# Shaping a nanobody against a Prevotellaceae nucleic acid-binding protein

The chemical problem at this site was that greasy and acidic groups lay side by side. One helix presented aromatic rings and a leucine among glutamates, and the loops around it offered aspartates, proline and exposed backbone. A binder had to cover the nonpolar surface without leaving the polar groups short of partners.

The target was a nucleic acid-binding protein from Prevotellaceae, possibly a single domain of it. Every structure and effect described here was computed, and no binding was measured.

Target sequence: MSYLEQFKIDLKRLAEGDNVLEYDLDDAYFEAIGAPVVRRGKLRCTLDIHCVGSLFDINFHTKGSVVIPCDICLDDMEQAVDTRDHLTAKLGEGSSDDDNLVFIAENEGILDVAWYIYEFIELSIPLRHVHAPGKCNPAMMKVLEEHSAARSGVGDGDKAVDSRWEALSKIKITE

Starting nanobody: QVQLQESGGGLVQPGGSLRLSCAASGTLNSGGIMGWYRQAPGKERELVASINRRGRTYYAESVEGRFTISRDNVKNTLYLQMNSLKPEDTAMYYCRDPYSDSWGQGTQVTVSS

Computed backbone of the complex, before any changes:
């Protein structure tokens, strides 16, 4: 049985009115979806789904913590997550310019929420995430001070890529 | 209702470069997470690179420093620039829009002498 099957919701089997689904997210969840940035954590995600006819208002509440590298010292840090997000699903055919509206074919009726949950977690991570002052790895900080003129942090490729593509990233995020 | 089409694959020598493109017919998932995946024969499909709504990029360790993901919102196109290619990069490469569970048809990259 695939681990990700639990995240596939059969909208046609939901009750009219309110439905609640809960998911415990741990390292297995992040591994299963092949998560690129947030790869470890322990969280609970609650979906409050309000069903009226073929329309489903879905409210996500994801709470817990994740483990991500510090942007300065590159050692792991614990990042708290408490985010609320919304999606509307509609059974039937159609299209929408609204990011928060998705159409699901009636003959399928399946909404896979695994990636929506992951994106909401990833987007809740501060753009810059660092240890509290003085909490970075002292050995790594010493290395960075000694090589400040040449390089800092993980591998030359990563640093060069980050520096070079920062401007392009700003151009790409217009929508 | 996004349709995706990859291109730019081919046969290349070790150390060579290729640029993959993924064209979308329609609006990409409103600037949401997009990614490049690859699948070598007999192996599971793995994430190679992703770009999120804020434009932050991520790369698998095996390609870090050699590959660059980018997105052109005007052309609705996702790119993967692959430099310093190695034989182990040989695979079918796919782009994906996870929100609509849409995949491209794939483009073959073969790195051999």
């Amino acid at each position: 049985m695939s681990y990700l099957e639990q995240f596939k919701i059969d909208l046609k089997r939901l009750a009219e009115g309110d439905n609640v689904l809960e998911y415990d997210l741990d390292d297995a969840y992040f591994e299963a979806i092949g998560a690129p940035v947030v790869r470890r954590g322990k969280l609970r995600c609650t979906l409050d789904i309000h069903c009226v006819g073929s329309l489903f208002d879905i409210n996500f509440h994801t709470k817990g913590s994740v483990v991500i590298p510090c942007d300065i010292c590159l050692d792991d840090m614990e990042q708290a997550v408490d985010t609320r997000d919304h999606l509307t699903a509609k059974l039937g055919e159609g299209s929408s310019d609204d990011d928060n509206l998705v159409f699901i074919a009636e003959n399928e009726g399946i909404l896979d929420v695994a990636w929506y949950i992951y994106e909401f977690i990833e987007l809740s991570i501060p753009l810059r995430h660092v240890h509290a002052p003085g909490k970075c790895n002292p050995a790594m900080m010493k290395v960075l001070e000694e090589h400040s003129a040449a390089r800092s942090g993980v591998g030359d490729g990563d640093k060069a890529v980050d520096s070079r593509w920062e401007a392009l990233s700003k151009i790409k995020i217009t929508e | 209702q996004v349709q995706l089409q990859e291109s730019g694959g081919g046969l290349v020598q070790p150390g060579g470069s290729l640029r993959l493109s993924c064209a979308a017919s329609g609006t990409l998932n409103s600037g949401g997470i997009m990614g490049w995946y690859r699948q070598a024969p007999g192996k599971e499909r793995e994430l190679v690179a992703s770009i999120n709504r804020r434009g932050r990029t991520y790369y698998a360790e095996s390609v870090e420093g050699r590959f660059t993901i980018s997105r052109d919102n005007v052309k609705n196109t996702l790119y993967l620039q692959m430099n310093s290619l190695k034989p182990e990069d040989t695979a079918m490469y796919y782009c994906r829009d996870p929100y609509s569970d849409s995949w491209g048809q794939g483009t073959q990259v073969t790195v051999s002498s």

Residues are numbered sequentially along each chain, with no antibody numbering scheme. Every substitution was in the binder, and each candidate was built on and compared with the current lead, initially the starting design.

## CDR2 and the acidic helix

The first candidate combined p.Ser50Thr, p.Arg56Lys and p.Tyr58Val in CDR2, and it ranked lower. Ser50 had rested on the target's Pro36, while Tyr58 had covered Pro36 and Val37 and hydrogen-bonded to Arg39. Binder Arg56 had made a salt bridge with target Asp71 and hydrogen bonds to His129 and the Leu127 backbone. Lysine keeps the charge but offers fewer donors, and valine has no hydroxyl. Either might have mattered, but the candidate had no reliable pose to examine.

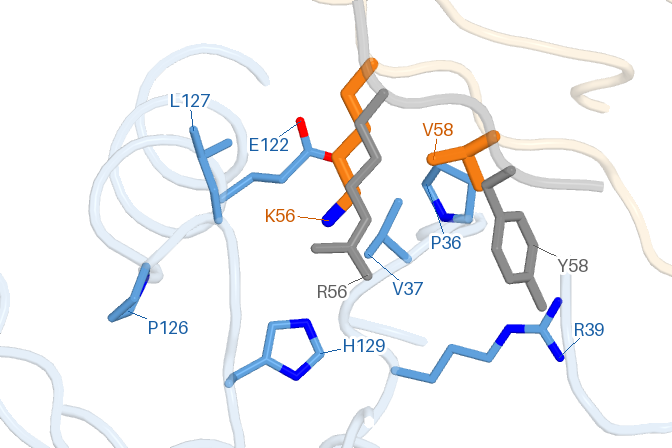
Binder p.Tyr58Val and p.Arg56Lys near target Pro36, Val37, Arg39, Leu127 and His129, with old side chains gray, new ones orange and target residues blue. The close-ups each come from a single predicted structure, whose polar contacts are dashed; the text counts only contacts that most of the models share.

A single CDR2 substitution, p.Asn52Met, was predicted to impair binding. Asn52 had lain against the target's Glu122 and hydrogen-bonded to it. Methionine has no side-chain donor for a carboxylate, which may be why the complex could no longer be modelled with confidence.

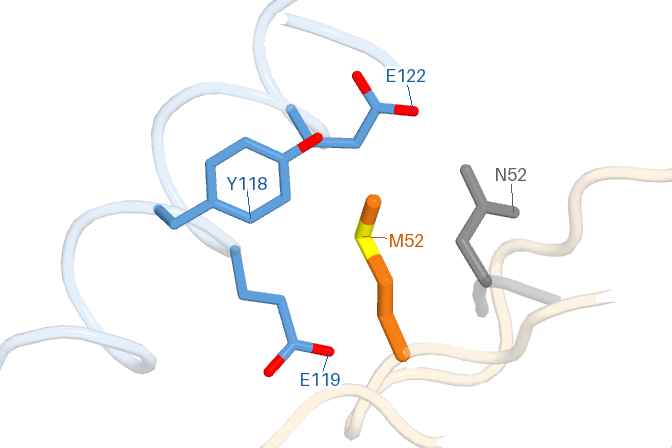
The p.Asn52Met substitution beside target Tyr118, Glu119 and Glu122.

With p.Asn52Ile and p.Tyr58Lys in CDR2 and p.Tyr99Arg in CDR3, the nanobody was predicted to bind more weakly. Isoleucine removed the donor to target Glu122, and lysine replaced the ring over Pro36 and Val37. Binder Tyr99 had contacted Tyr116 and Glu119 on the helix, hydrogen-bonding to the latter. Arginine might seem a natural partner for that glutamate, but the pose was uncertain and its effect could not be separated from the others.

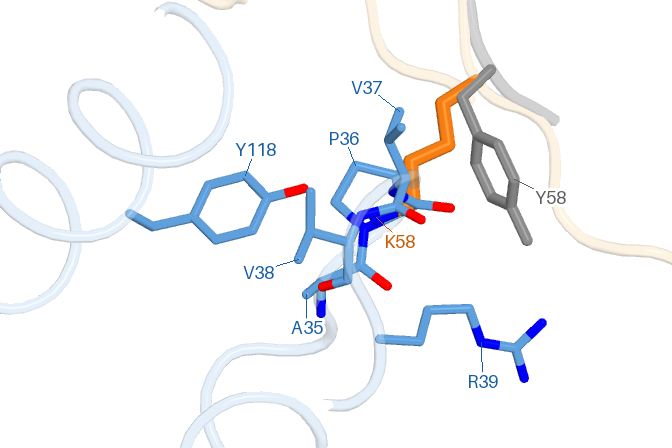
The p.Tyr58Lys substitution, laid onto the earlier pose, near target Pro36, Val37 and Arg39.

## The CDR1 edge

The CDR1 pair p.Leu28Thr and p.Asn29Ala was predicted to improve binding. Neither position held a steady contact with the target before or after. The pose shifted, however: binder Ile33 and Arg53 gained backbone hydrogen bonds to target Glu119, and Ile33 lost its contact with Tyr118. The loop may have settled differently, though direct contacts did not explain the gain. Both substitutions were carried forward in the new lead.

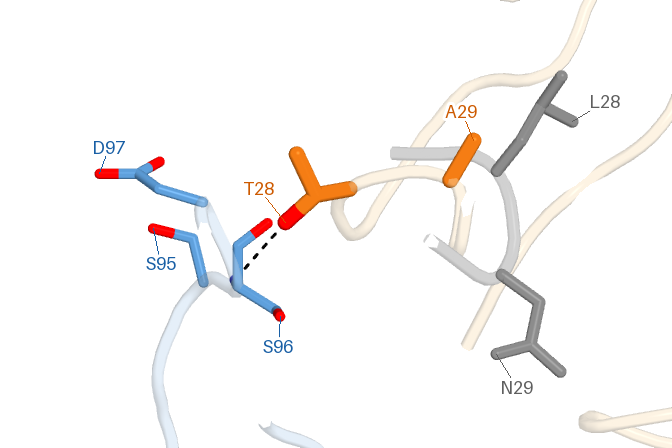
The p.Leu28Thr and p.Asn29Ala substitutions near target Ser95, Ser96 and Asp97, with the old binder laid onto the new pose.

## Between the helix and its neighboring loops

Pairing p.Asn52Ser with p.Arg53Lys in CDR2 ranked far lower than the current lead. Asn52 had been hydrogen-bonded to target Glu122, and Arg53 had bridged the charges of Asp99 and Glu119 while lying against Leu123. Both substitutions looked conservative, yet no dependable pose emerged. Serine has less reach than asparagine, and lysine lacks the broad guanidinium group that can engage separate carboxylates, so either could have been responsible.

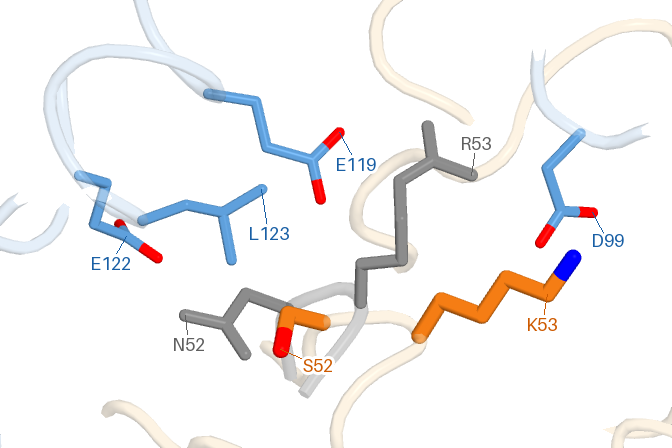
The p.Arg53Lys and p.Asn52Ser substitutions, laid onto the earlier pose, among target Asp99, Glu119, Glu122 and Leu123.

On its own, p.Arg53Trp was predicted to impair binding severely. Tryptophan could in principle cover the target's Leu123, but it could not replace the salt bridges to Asp99 and Glu119. The placement of the binder became unreliable, with either bulk or lost charge a plausible cause.

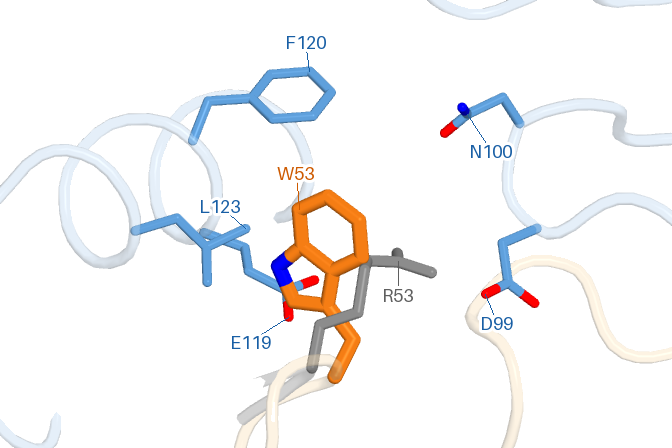
The p.Arg53Trp substitution, laid onto the earlier pose, near target Asp99, Glu119 and Leu123.

A smaller residue at the same position, p.Arg53Leu, also gave a candidate predicted to bind much more weakly. Again the pose was undefined. Since leucine and tryptophan differ greatly in size, the likelier common cause was the loss of a long cationic side chain between the target's carboxylates.

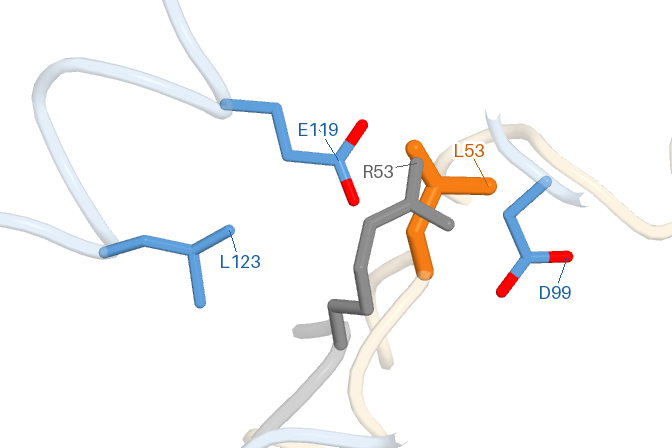
The p.Arg53Leu substitution beside target Asp99, Glu119 and Leu123.

## CDR3 and the aromatic face

Threonine was placed in both CDR2 and CDR3, as p.Asn52Thr and p.Tyr99Thr, and the candidate ranked far lower. In the current lead, Asn52 bonded to target Glu122, while Tyr99 lay across Trp115, Tyr116 and Glu119 and hydrogen-bonded to that glutamate. Threonine's hydroxyl sits close to the backbone and may have been too short for either job. No trustworthy structure was available to tell the two apart.

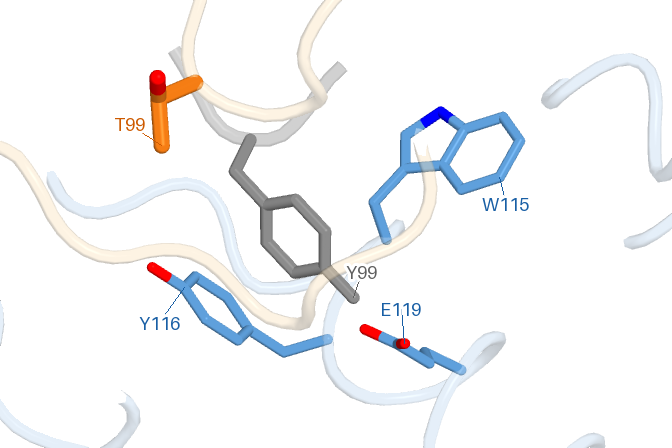
The p.Tyr99Thr substitution, laid onto the earlier pose, facing target Trp115, Tyr116 and Glu119.

One substitution in each CDR, p.Ser30Arg, p.Arg56Leu and p.Tyr99Gly, was predicted to weaken binding greatly. Binder Ser30 had only grazed target Asp99. Arg56 had by now been lying on target Leu127 and hydrogen-bonding to the Ile125 backbone, a bond that a leucine side chain cannot make. Glycine removed the whole side chain that had covered Trp115 and Tyr116. These were plausible costs, but the uncertain pose left the blame unassigned.

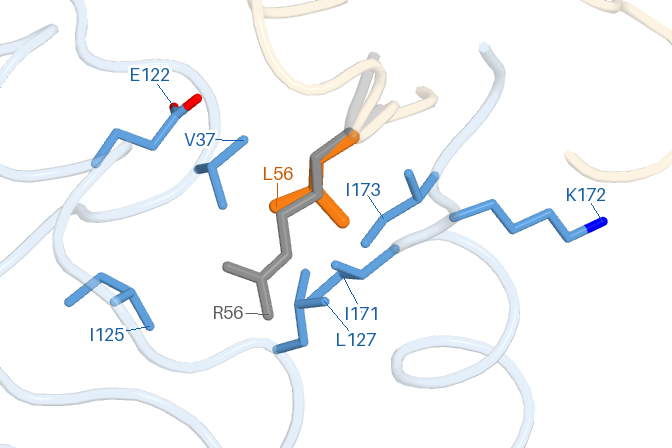
The p.Arg56Leu substitution near target Val37, Glu122, Ile125 and Leu127.

The CDR3 substitution p.Pro98Leu ranked lower. Pro98 had sat against the target's Trp115, and the variant could not be placed convincingly. Proline fits well against aromatic rings and also restrains its own loop. Leucine kept the nonpolar character, so shape or rigidity was probably what it lacked.

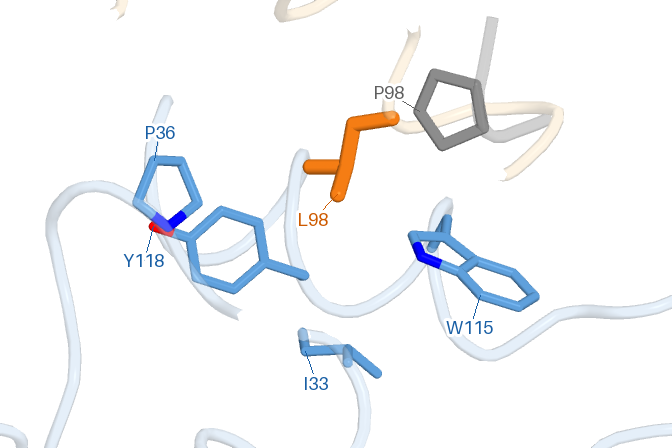
The p.Pro98Leu substitution near target Ile33, Pro36, Trp115 and Tyr118.

Next door, p.Tyr99Phe left predicted binding essentially unchanged. Phenylalanine kept the packing against target Trp115, Tyr116 and Glu119 and gave up only the hydrogen bond to Glu119. That suggested the position was valuable for its nonpolar surface and that the hydroxyl added little. The current lead kept its tyrosine.

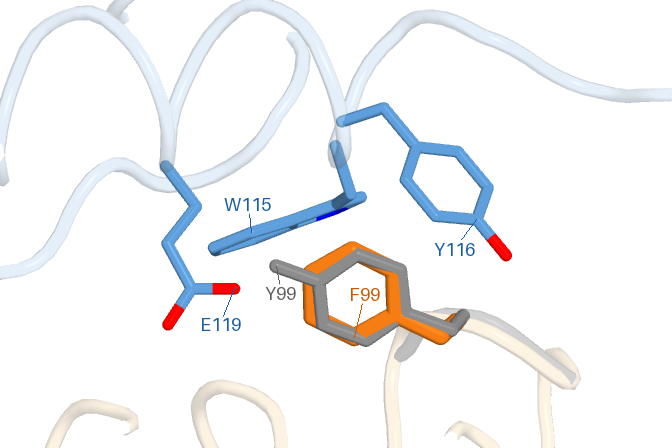
The p.Tyr99Phe substitution against target Trp115, Tyr116 and Glu119.

## The aspartate loop

With p.Gly31Lys in CDR1, the nanobody was predicted to bind more tightly. Glycine had scarcely reached the target's Asp99, whereas lysine packed against it. The pose moved too, bringing binder Arg53 against target Glu119 and giving binder Tyr99 a hydrogen bond to the Trp115 backbone. A positive charge should suit this acidic loop, although the modelled contact was packing and not a salt bridge. This candidate became the current lead.

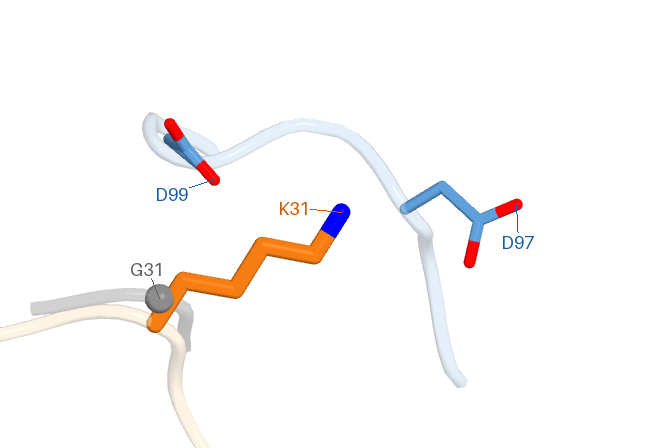
The p.Gly31Lys substitution beside target Asp97 and Asp99.

## Across the helix and its margins

Combining p.Asn52Phe in CDR2 with p.Pro98Ala in CDR3 was predicted to impair binding badly. Asn52 had been tucked against target Glu119 and Leu123 while hydrogen-bonding to Glu122, and phenylalanine brought bulk there without a donor. Alanine removed the proline ring from Trp115. No credible pose remained, and since each position had already been sensitive on its own, both may have contributed.

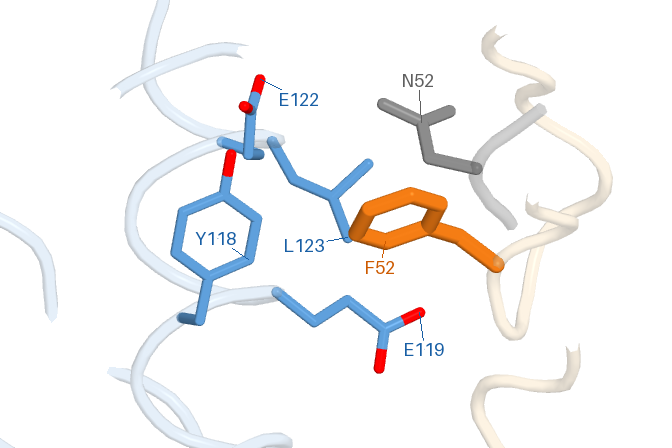
The p.Asn52Phe substitution among target Tyr118, Glu119, Glu122 and Leu123.

A candidate carrying p.Tyr58Ser in CDR2 with p.Tyr99Leu and p.Ser100Arg in CDR3 ranked higher. At position 58, packing on target Val37 gave way to a serine hydrogen bond to the Pro36 backbone. Leu99 still covered Trp115 and Tyr116 but lost the tyrosine's hydrogen bonds and its contact with Glu119, consistent with a mainly nonpolar role. Binder position 100 made no lasting contact as either serine or arginine.

Elsewhere, binder Ile33 regained target Tyr118, and Arg54 hydrogen-bonded to the Leu123 backbone. Binder Arg53 exchanged a hydrogen bond to the target's Asp99 backbone for one to Asn100. No single substitution could be credited, and all three passed into the new lead.

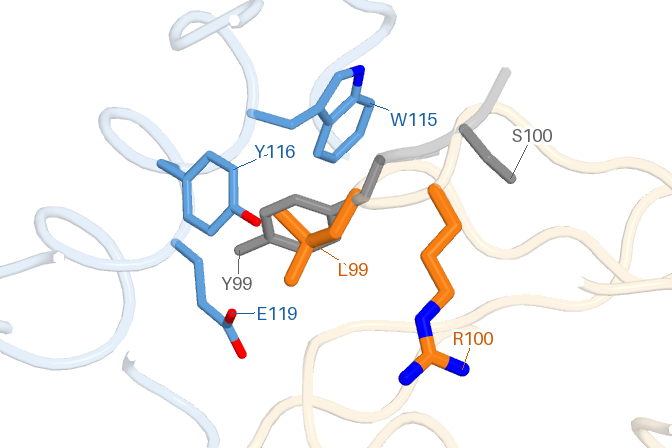
The p.Tyr99Leu and p.Ser100Arg substitutions near target Trp115, Tyr116 and Glu119.

The set p.Lys31Phe, p.Ser50Ile and p.Pro98Ile, spanning the three CDRs, was predicted to bind far more weakly. It removed the lysine beside target Asp99, enlarged the small residue on Pro36 and replaced the proline on Trp115. The pose was too uncertain to show which mattered, but these larger nonpolar groups may have crowded the interface.

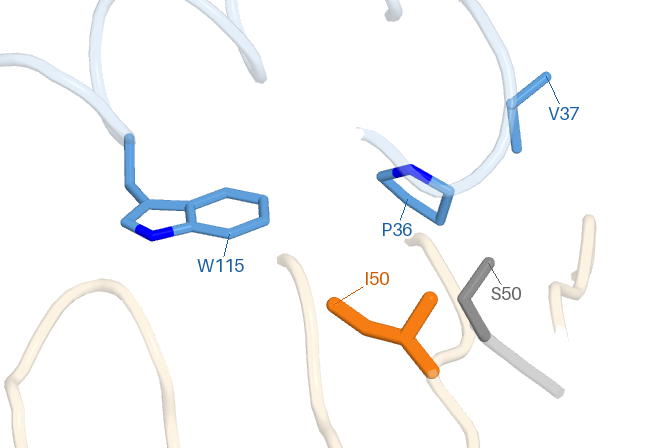
The p.Ser50Ile substitution near target Pro36, Val37 and Trp115.

Alone, the CDR2 substitution p.Asn52Tyr ranked far lower. Asn52 had fitted against target Glu122 and Leu123, bonding to the glutamate. Tyrosine can donate a hydrogen bond, but from the far end of a large ring, and no firm pose was found. Together with the methionine result, this suggested a need for a compact donor of the right reach.

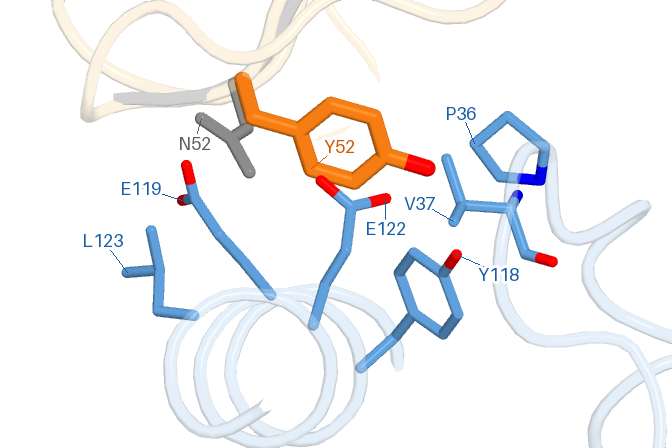
The p.Asn52Tyr substitution, laid onto the earlier pose, near target Tyr118, Glu119, Glu122 and Leu123.

Introducing p.Lys31Asp in CDR1 with p.Leu99Tyr in CDR3 was predicted to impair binding sharply. Where lysine had packed on target Asp99, Asp31 placed a like charge close to it. The restored tyrosine kept Trp115 and Tyr116 and recovered its packing and hydrogen bond with Glu119. Binder Arg53 gained a salt bridge to target Asp99 but lost its bond to Asn100, while binder Ile33 left Tyr118 and Asn52 left Leu123. Charge repulsion was the likelier culprit, since earlier leads had tolerated Tyr99, but it was not tested alone.

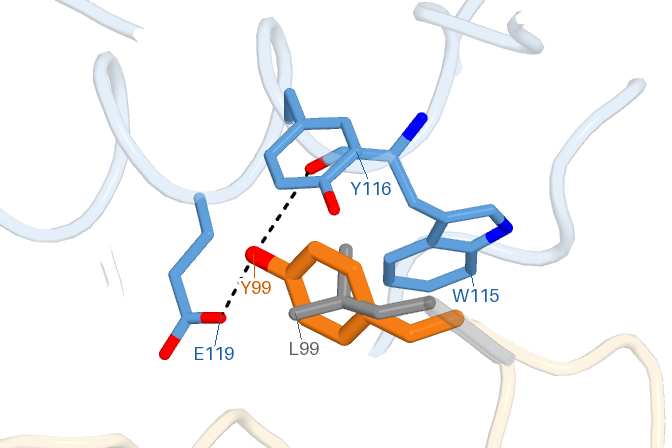
The p.Leu99Tyr substitution against target Trp115, Tyr116 and Glu119.

## What the target wants

The best design carried p.Leu28Thr, p.Asn29Ala, p.Gly31Lys, p.Tyr58Ser, p.Tyr99Leu and p.Ser100Arg. It ranked far higher than the starting nanobody, and its interface was predicted with confidence.

Final nanobody: QVQLQESGGGLVQPGGSLRLSCAASGTTASKGIMGWYRQAPGKERELVASINRRGRTSYAESVEGRFTISRDNVKNTLYLQMNSLKPEDTAMYYCRDPLRDSWGQGTQVTVSS

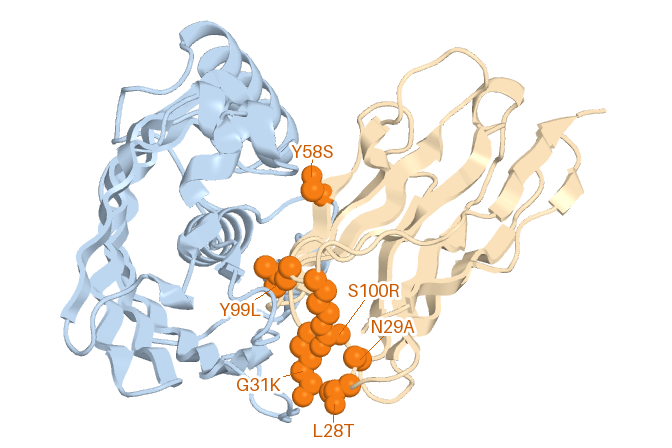
The final complex, with the target pale blue, the binder pale orange and the side chains that differ from the start as orange spheres.

The predictions favored a polar CDR2 core on the helix: a compact amide at binder position 52 for target Glu122, and arginine at 53 to pair with Glu119 and lie along Leu123. Binder Arg54 and Arg56 supplied hydrogen bonds to the target backbone at Leu123 and Ile125, although neither was tested alone.

On the aromatic face, they favored proline at binder position 98 and a substantial nonpolar side chain at 99, with no need for a hydroxyl. These covered target Trp115 and Tyr116, supported by binder Ile33 and Arg96. At the margins, the best design set lysine at 31 against the target's Asp99, and serines at 50 and 58, with framework Leu47, around Pro36.

The predictions argued against large side chains at binder position 52, uncharged hydrophobes at 53 and replacement of Pro98. Less certainly, because these came only in combinations, they disfavored very small residues at 99 and a negative charge at 31, facing the target's acidic loop.